The surface covered by this nanobody lies mostly on two helices of profilin from Noccaea caerulescens, one near each end of the chain, with a little strand and loop at its edge. It mixes small side chains and aromatic rings with a few charged groups. All the structures and binding effects described here were computed, and none has been tested at the bench.

The profilin sequence: MSGWDAYVKALTGNGQITGAAIYGQGKPPALWAASSASFIKADEVSALNTGLADSKAFDALSGTGFFINGVKFMKLNSELGHVIRGKQGEQAAVAAFSKKAIIIAVGKASPQEISNPVEKMAADLSAKGF

The starting nanobody: QVQLQESGGGLVQAGGSLRLSCAASGSISSFGIMGWYRQAPGKQRELVAHSLSNGMTVYADSVKGRFTISRDNAKNTVYLQMNSLKPEDTAVYYCNAVTFLEDPAPRGYWGQGTQVTVSS

Modelled complex:
Amino acid sequence: MSGWDAYVKALTGNGQITGAAIYGQGKPPALWAASSASFIKADEVSALNTGLADSKAFDALSGTGFFINGVKFMKLNSELGHVIRGKQGEQAAVAAFSKKAIIIAVGKASPQEISNPVEKMAADLSAKGF
Amino acid sequence: QVQLQESGGGLVQAGGSLRLSCAASGSISSFGIMGWYRQAPGKQRELVAHSLSNGMTVYADSVKGRFTISRDNAKNTVYLQMNSLKPEDTAVYYCNAVTFLEDPAPRGYWGQGTQVTVSS
């Protein structure tokens, strides 16, 4: 195992994050690695990618929510161009941009507890040109 | 190119300790991940620990509390402190490093491995 798989394992290895994926930004976003093949659907990644990149789509997600493998998360404290955070029951979901990637994670913890490692990784990838 | 050289393996009694080192050399000196895997005879290679350049660490459940990974970025070296060793820790331990090249995907490198044998 190497490459992007190692980065996904770094997210899921602490137990709070139960699933994660890293996609290259784009239309459509390109899968680089995921914790499972069923973690997130391609159209759900596209919606998050667009929601992070476009202010109208970002605002619309406050009304529609966003989806990860069919599960609807209510959008919470989020930052256009940087991070979308959401919650569904005891689960939190986070999607964050780096320079070239979108990092997506779900776990049983607060949105901020999931967001911290995801945003830290996004910053690290950006510093490396991704 | 990158070359990884493990050291510090050997024979140790159950309950004992070993410290593995892995130094990276070659034309690339910046790694996003450095870590350790192990492979016992007849088994698949399994993750032992990762250390990311951003300070995040990951451990296999079987080694949590007994093993500690650390890295010295100035020396491009990763360490694995292995305490309270058990016979089931017997394996060849491989250093792993992941780096980014100009290419669009990160690249993984492996060492030749160092034998750890824990006797009862």

Residues are numbered sequentially along each chain, without an antibody numbering scheme. At the outset, the binder's Ile33, His50, Leu52 and Val58 lay along profilin's N-terminal helix, while Ser53 and Asn54 of CDR2 reached the C-terminal one. Phe100 of CDR3 touched both. Each round made one or more substitutions in the parent, the best design up to that point, and was compared with it.

Round 1 tried I33F in CDR1, and predicted affinity was much lower. The isoleucine had rested against profilin's Ala6 and Tyr7, but with phenylalanine the complex could not be modeled reliably. A rigid ring may fit poorly in that space. The starting design remained the parent.

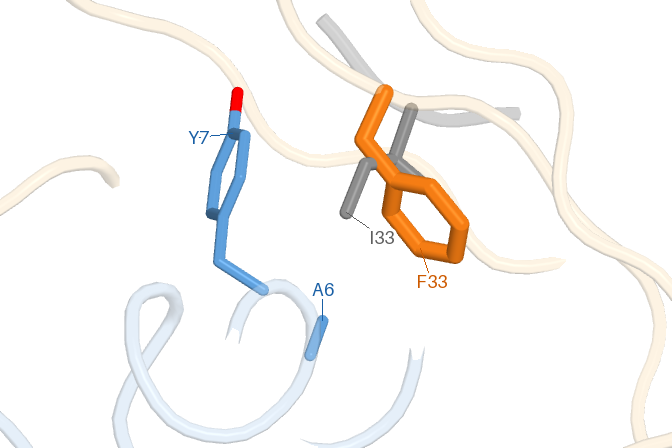
I33F beside profilin's Ala6 and Tyr7, with the old side chain in gray, the new one in orange and target residues in blue. Each close-up shows one of several predicted models, with close polar atoms joined by dashes; the text counts only contacts that most of the models share.

Round 2 combined I33M, L52N and P106I, one in each CDR, with a strongly negative predicted effect. The original residues all lay on profilin's first helix: Ile33 at Ala6 and Tyr7, Leu52 at Tyr7 and Ala10, and Pro106 at Gly3 and Trp4. No dependable binding geometry emerged, so the loss could not be traced to any one substitution. None was kept.

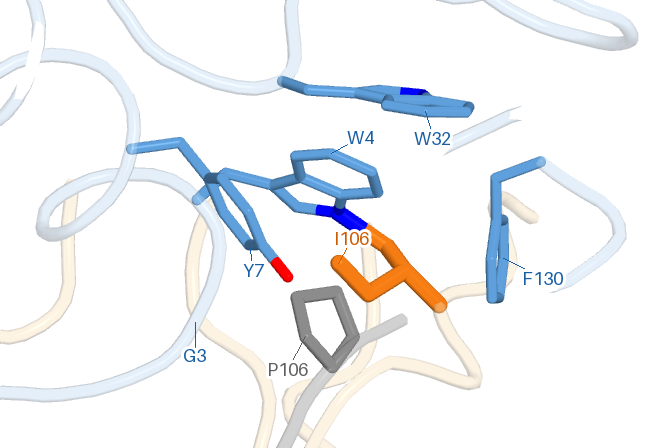
P106I with profilin's Gly3, Trp4, Tyr7, Trp32 and Phe130.

In round 3, D103G in CDR3 gave higher predicted affinity. The aspartate had only grazed profilin's Phe130, the glycine made no lasting contact, and the binder's Phe100 lost its packing against profilin's Leu125. These contacts did not explain the gain, though glycine may have let this version of the loop settle differently. The variant became the parent.

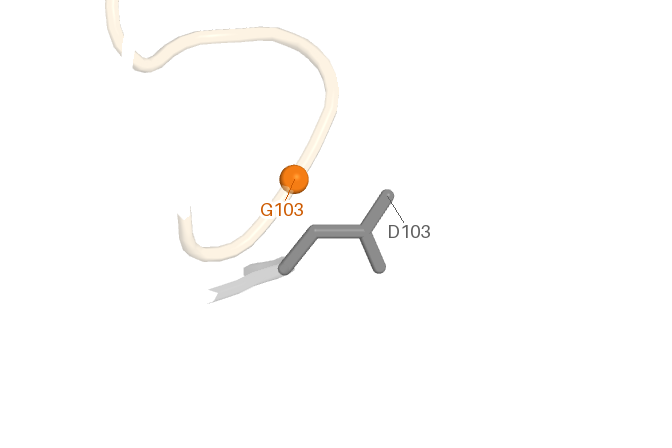
D103G, with no target residue near enough to be drawn.

Round 4 paired V58R in CDR2 with V98L in CDR3, and predicted affinity came out lower. Arg58 met profilin's Ala10 and Gly13 just as the valine had, and Leu98 still lay on profilin's Gly3. The longer side chains found no new partners, and perhaps only added bulk against a flat stretch of helix. Both valines stayed.

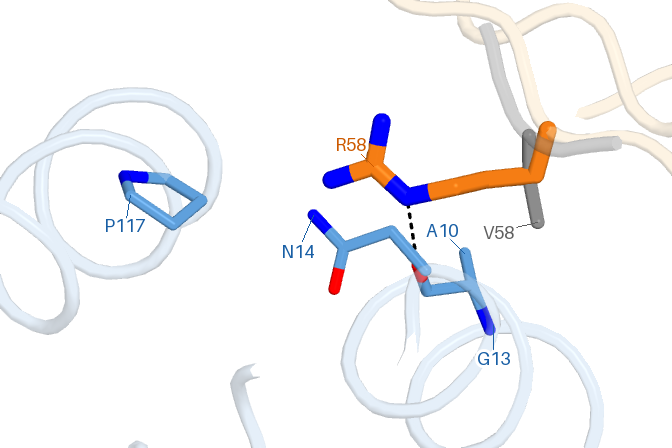
V58R near profilin's Ala10, Gly13, Asn14 and Pro117.

For G32V, N54D and Y59K in round 5, the predicted effect was sharply negative. The binder's Gly32 and Tyr59 had made only glancing contacts, but Asn54 had packed against profilin's Lys120 and Asp124 and hydrogen bonded to Lys120 through its backbone. Aspartate there could have been repelled by Asp124, although the variant gave no trustworthy complex in which to check. The set was dropped.

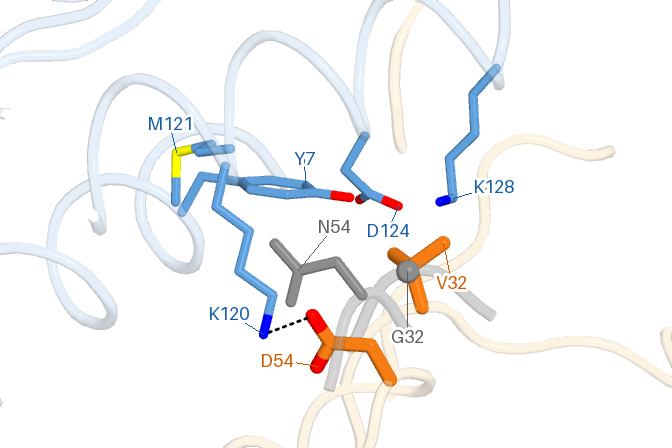
N54D and G32V with profilin's Tyr7, Lys120, Met121, Asp124 and Lys128.

Round 6 made G32L alone, and predicted affinity was far lower. This CDR1 glycine had sat just within reach of profilin's Tyr7 and Lys128, and leucine left the placement of the binder uncertain. Together with the valine result, this suggested that a branched, purely nonpolar side chain suited the spot badly. The parent was unchanged.

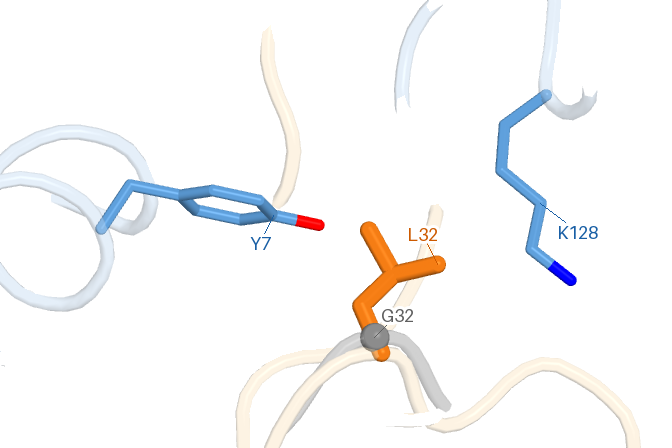
G32L next to profilin's Tyr7 and Lys128.

P104A in CDR3, tried in round 7, had a positive predicted effect. Alanine brushed profilin's Phe130 as lightly as proline had, so the differences lay elsewhere. The binder's Pro106 gained packing on Phe130 and lost it on Gly3, Trp110 picked up profilin's Met1, and Phe100 eased off profilin's Trp4. Removing the proline ring plausibly freed the loop to reseat itself. Ala104 was carried forward.

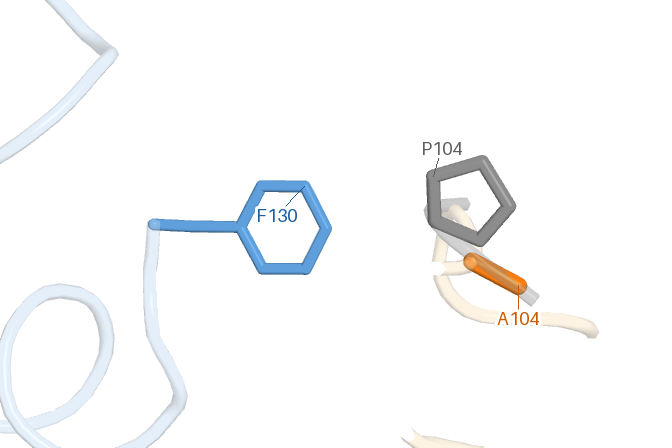
P104A near profilin's Phe130.

Round 8 brought S30D, G32R and P106W, which left predicted affinity about the same. In CDR1, Asp30 formed a salt bridge with profilin's Lys128. Arg32 packed against profilin's Tyr7 and Lys128, but brought its positive charge close to that lysine. Trp106 lay on profilin's Ser2 and Gly3, whereas proline had met Trp4 and Phe130. The binder shifted, and its Ser53 lost a hydrogen bond to Lys128. Gains and losses may have canceled, and the parent stood.

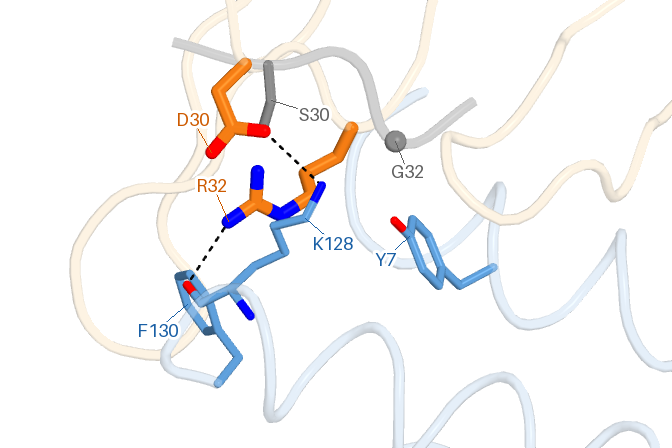
G32R and S30D with profilin's Tyr7, Lys128 and Phe130.

With N54V and A105R in round 9, predicted affinity was lower. Val54 preserved the packing against profilin's Lys120 and Asp124, but the backbone hydrogen bond to Lys120 disappeared. In CDR3, Arg105 only skimmed profilin's Phe130, where alanine had skimmed Trp4 as well. The missing bond was a possible cause, and the pair was set aside.

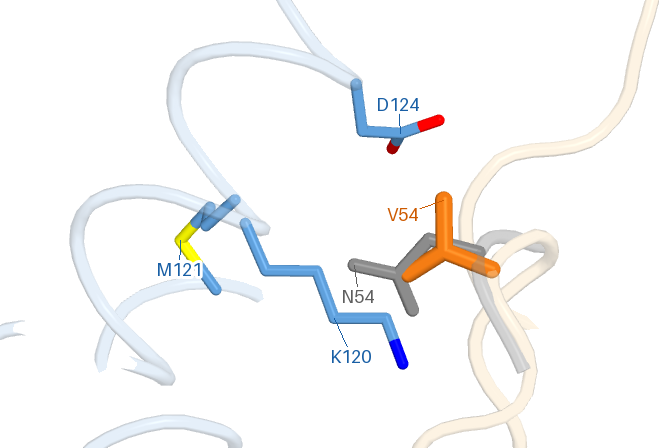
N54V beside profilin's Lys120, Met121 and Asp124.

Round 10 tested A105R by itself, and the predicted effect was essentially neutral. The arginine again made only slight contact with profilin's Phe130, as expected of a position on the fringe of the interface. This pointed to N54V as the likelier cost in round 9, at least in that parent. Ala105 was retained.

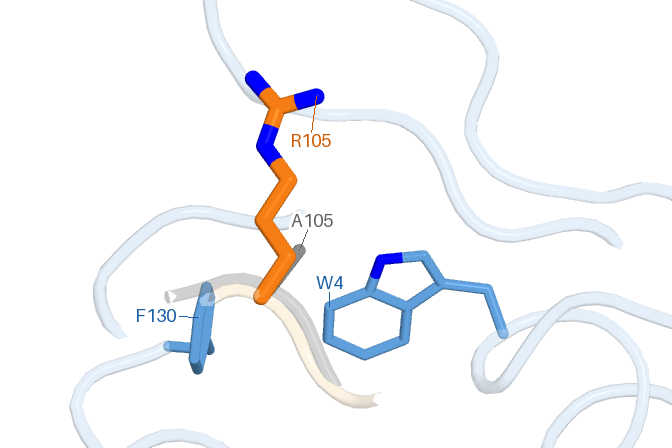
A105R near profilin's Trp4 and Phe130.

Round 11 introduced F31S, L52Y and N54Y, and their predicted effect was negative. Ser31 stayed marginal, near profilin's Lys128. In CDR2, Tyr52 hydrogen bonded to the backbone of profilin's Ala6 and Ala10 and packed on them and on Tyr7. Tyr54 kept the asparagine's contacts and added profilin's Met121. Yet the binder's Tyr37, Val58 and Pro106 lost their packing on profilin's Lys9, Ala10 and Phe130, respectively. The larger rings may have gained contact at the expense of the wider fit, and the parent was kept.

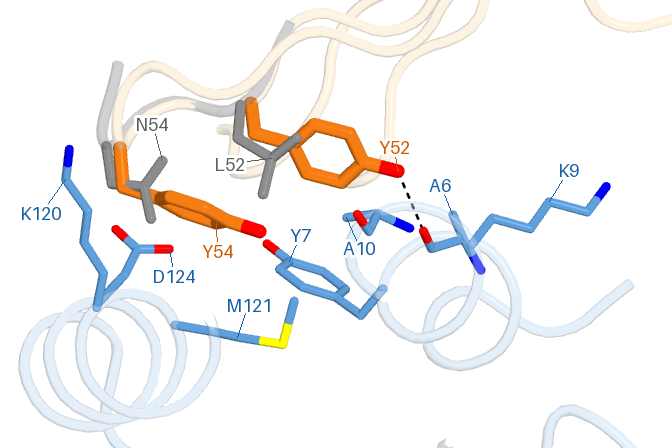
N54Y and L52Y with profilin's Ala6, Tyr7, Lys9, Ala10, Lys120, Met121 and Asp124.

In round 12, G32N, N54V and P106V together gave higher predicted affinity. Asn32 packed against profilin's Tyr7 and hydrogen bonded to it through its backbone. Unlike in round 9, Val54 held on to the backbone bond to profilin's Lys120, while Val106 gave up proline's close contact with Trp4 and Phe130.

The whole binder shifted, bringing its Ile33 onto profilin's Gly3, Leu52 onto Tyr7 and Met56 onto Leu11, while some packing on Ala6, Lys9 and Ala10 was lost. The new seating may have suited valine at 54 better, but no substitution could be credited separately. All three entered the parent.

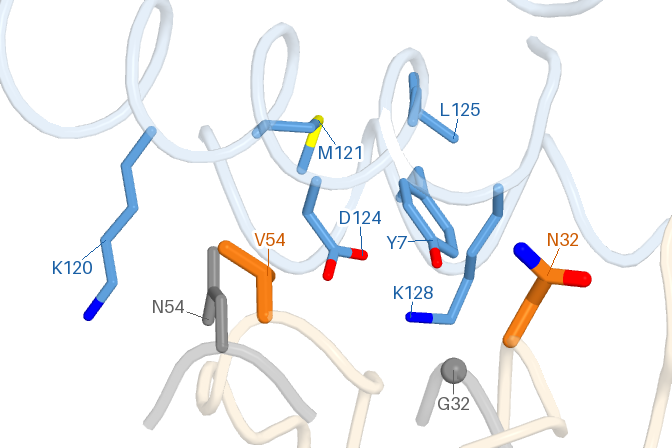
N54V and G32N with profilin's Tyr7, Lys120, Met121, Asp124, Leu125 and Lys128.

Round 13 tried I33N with L52V, and predicted affinity was lower. Asn33 traded packing on profilin's Gly3 for a hydrogen bond to its backbone, while staying against Tyr7. Val52 added contact with profilin's Ala6 and a backbone bond to Tyr7. However, the binder's Asn32, His50 and Val54 lost packing on Tyr7, Ala6 and Asp124, respectively. The new bonds apparently did not make up for a poorer nonpolar fit, and neither substitution was adopted.

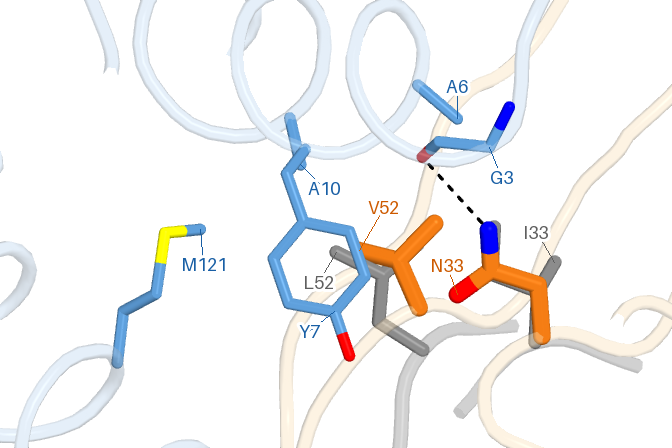
L52V and I33N with profilin's Gly3, Ala6, Tyr7, Ala10 and Met121.

T99V and V106P, both in CDR3, made up round 14 and had no appreciable predicted effect. The binder's residue 99 had no stable target contact either way, while proline restored packing on profilin's Gly3 and Trp4. The binder's Glu102 gained packing against profilin's Lys100, but Ala104 came away from profilin's Trp32. It looked like an even trade, and the parent stayed.

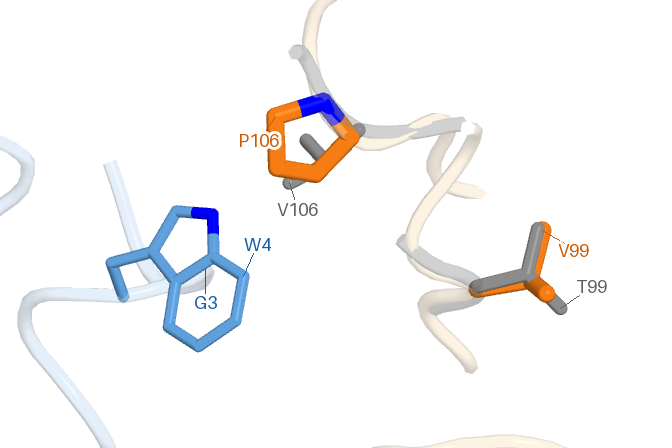
V106P and T99V with profilin's Gly3 and Trp4.

Round 15 changed CDR3 with F100Y, E102T and G103R, for a negative predicted effect. Tyr100 hydrogen bonded to the backbone of profilin's Gly3 and Trp4 and kept most of the phenylalanine's packing, apart from Leu125. Arg103, replacing a barely engaged glycine, bonded to profilin's Trp4 and Leu31 and lay against Trp32. Thr102, however, could not maintain the glutamate's salt bridge with profilin's Lys100, and the binder's His50 and Ala104 lost packing. Those losses may have outweighed the added hydrogen bonds. The set was discarded.

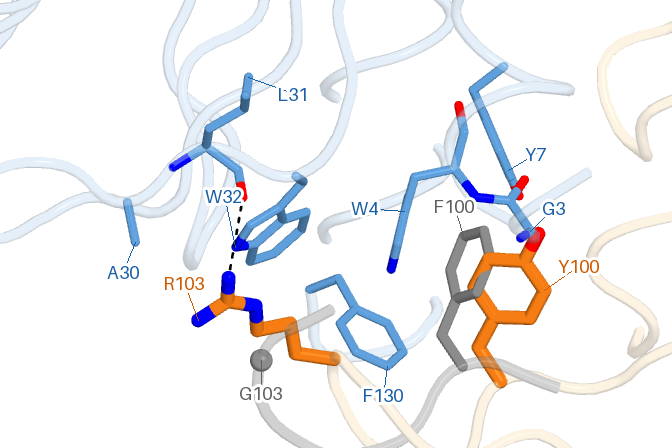
F100Y and G103R with profilin's Gly3, Trp4, Tyr7, Ala30, Leu31, Trp32 and Phe130.

After L52F, G103D and A104R in round 16, predicted affinity was much lower. Phe52 spread from profilin's Tyr7 onto Ala6 and Ala10, and Asp103 only grazed profilin's Lys100. Arg104 kept the alanine's contact with profilin's Trp32 and added packing and a backbone bond to Trp4. Meanwhile the binder's Asn32 lost its bond to Tyr7, and His50 left Ala6. Crowding at 52 or 104 was conceivable, but the contacts did not account for so large a drop. The parent remained.

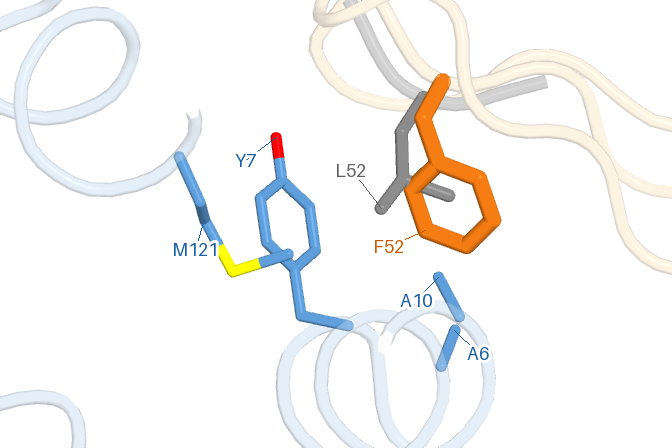
L52F against profilin's Ala6, Tyr7, Ala10 and Met121.

Round 17 joined G103D with V106P, and the predicted effect was positive. Asp103 made no persistent contact, while Pro106 settled on profilin's Gly3, which valine had only brushed. The binder's Glu102 and Ala104 gained backbone hydrogen bonds to profilin's Lys100 and Trp4, and Leu52 regained Ala10. Asn32's bond to Tyr7 and Phe100's packing on Leu125 were lost. Both substitutions restored starting residues, and since removing Asp103 had helped in round 3, its value probably depended on the surrounding loop. This variant was kept.

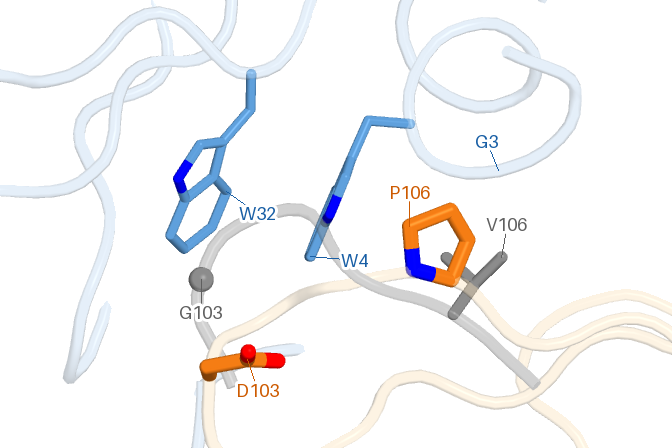
V106P and G103D with profilin's Gly3, Trp4 and Trp32.

That design was the best of the run. It differed from the start only by G32N, N54V and P104A, yet its predicted affinity was far higher and its interface was modeled with confidence.

Its sequence: QVQLQESGGGLVQAGGSLRLSCAASGSISSFNIMGWYRQAPGKQRELVAHSLSVGMTVYADSVKGRFTISRDNAKNTVYLQMNSLKPEDTAVYYCNAVTFLEDAAPRGYWGQGTQVTVSS

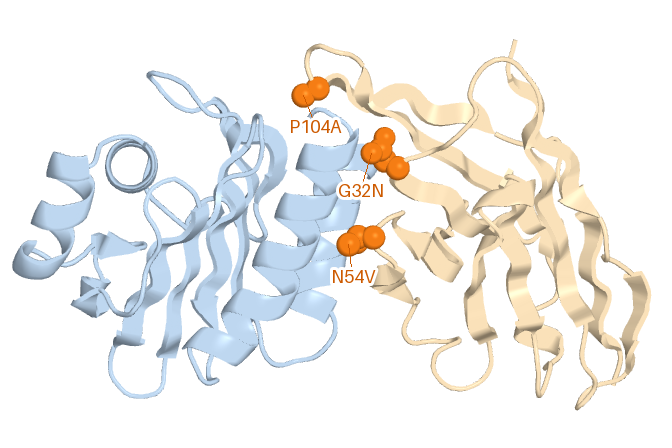
The final complex, with profilin in pale blue, the nanobody in pale orange and the side chains that differ from the start as orange spheres.

Overall, the predictions favor a close, largely nonpolar fit along profilin's N-terminal helix. The binder's Ile33 covered Gly3 and Tyr7, His50 met Ala6, and Leu52, Met56 and Val58 shared the stretch around Ala10. Phe100 supplied an aromatic ring against profilin's Trp4, Tyr7 and Phe130. On the C-terminal helix, the binder's Ser53 hydrogen bonded to Asp124, and Val54 packed against Lys120 and Asp124, although that valine succeeded only alongside other substitutions.

In CDR3, the models favor a small residue at 104, where alanine ended up against profilin's Trp4, Trp32 and Phe130. They also support keeping Pro106 over profilin's Gly3 and Glu102 near its Lys100. Position 32 of the binder accommodated polar side chains when the binder shifted.

The predictions argue against branched nonpolar residues at binder position 32 and against phenylalanine at 33. Every variant that replaced Ile33 or Leu52 had lower predicted affinity, though most carried other substitutions too. Extra hydrogen bonds and larger side chains are worth treating with caution here, since they repeatedly came with lost packing elsewhere on the interface.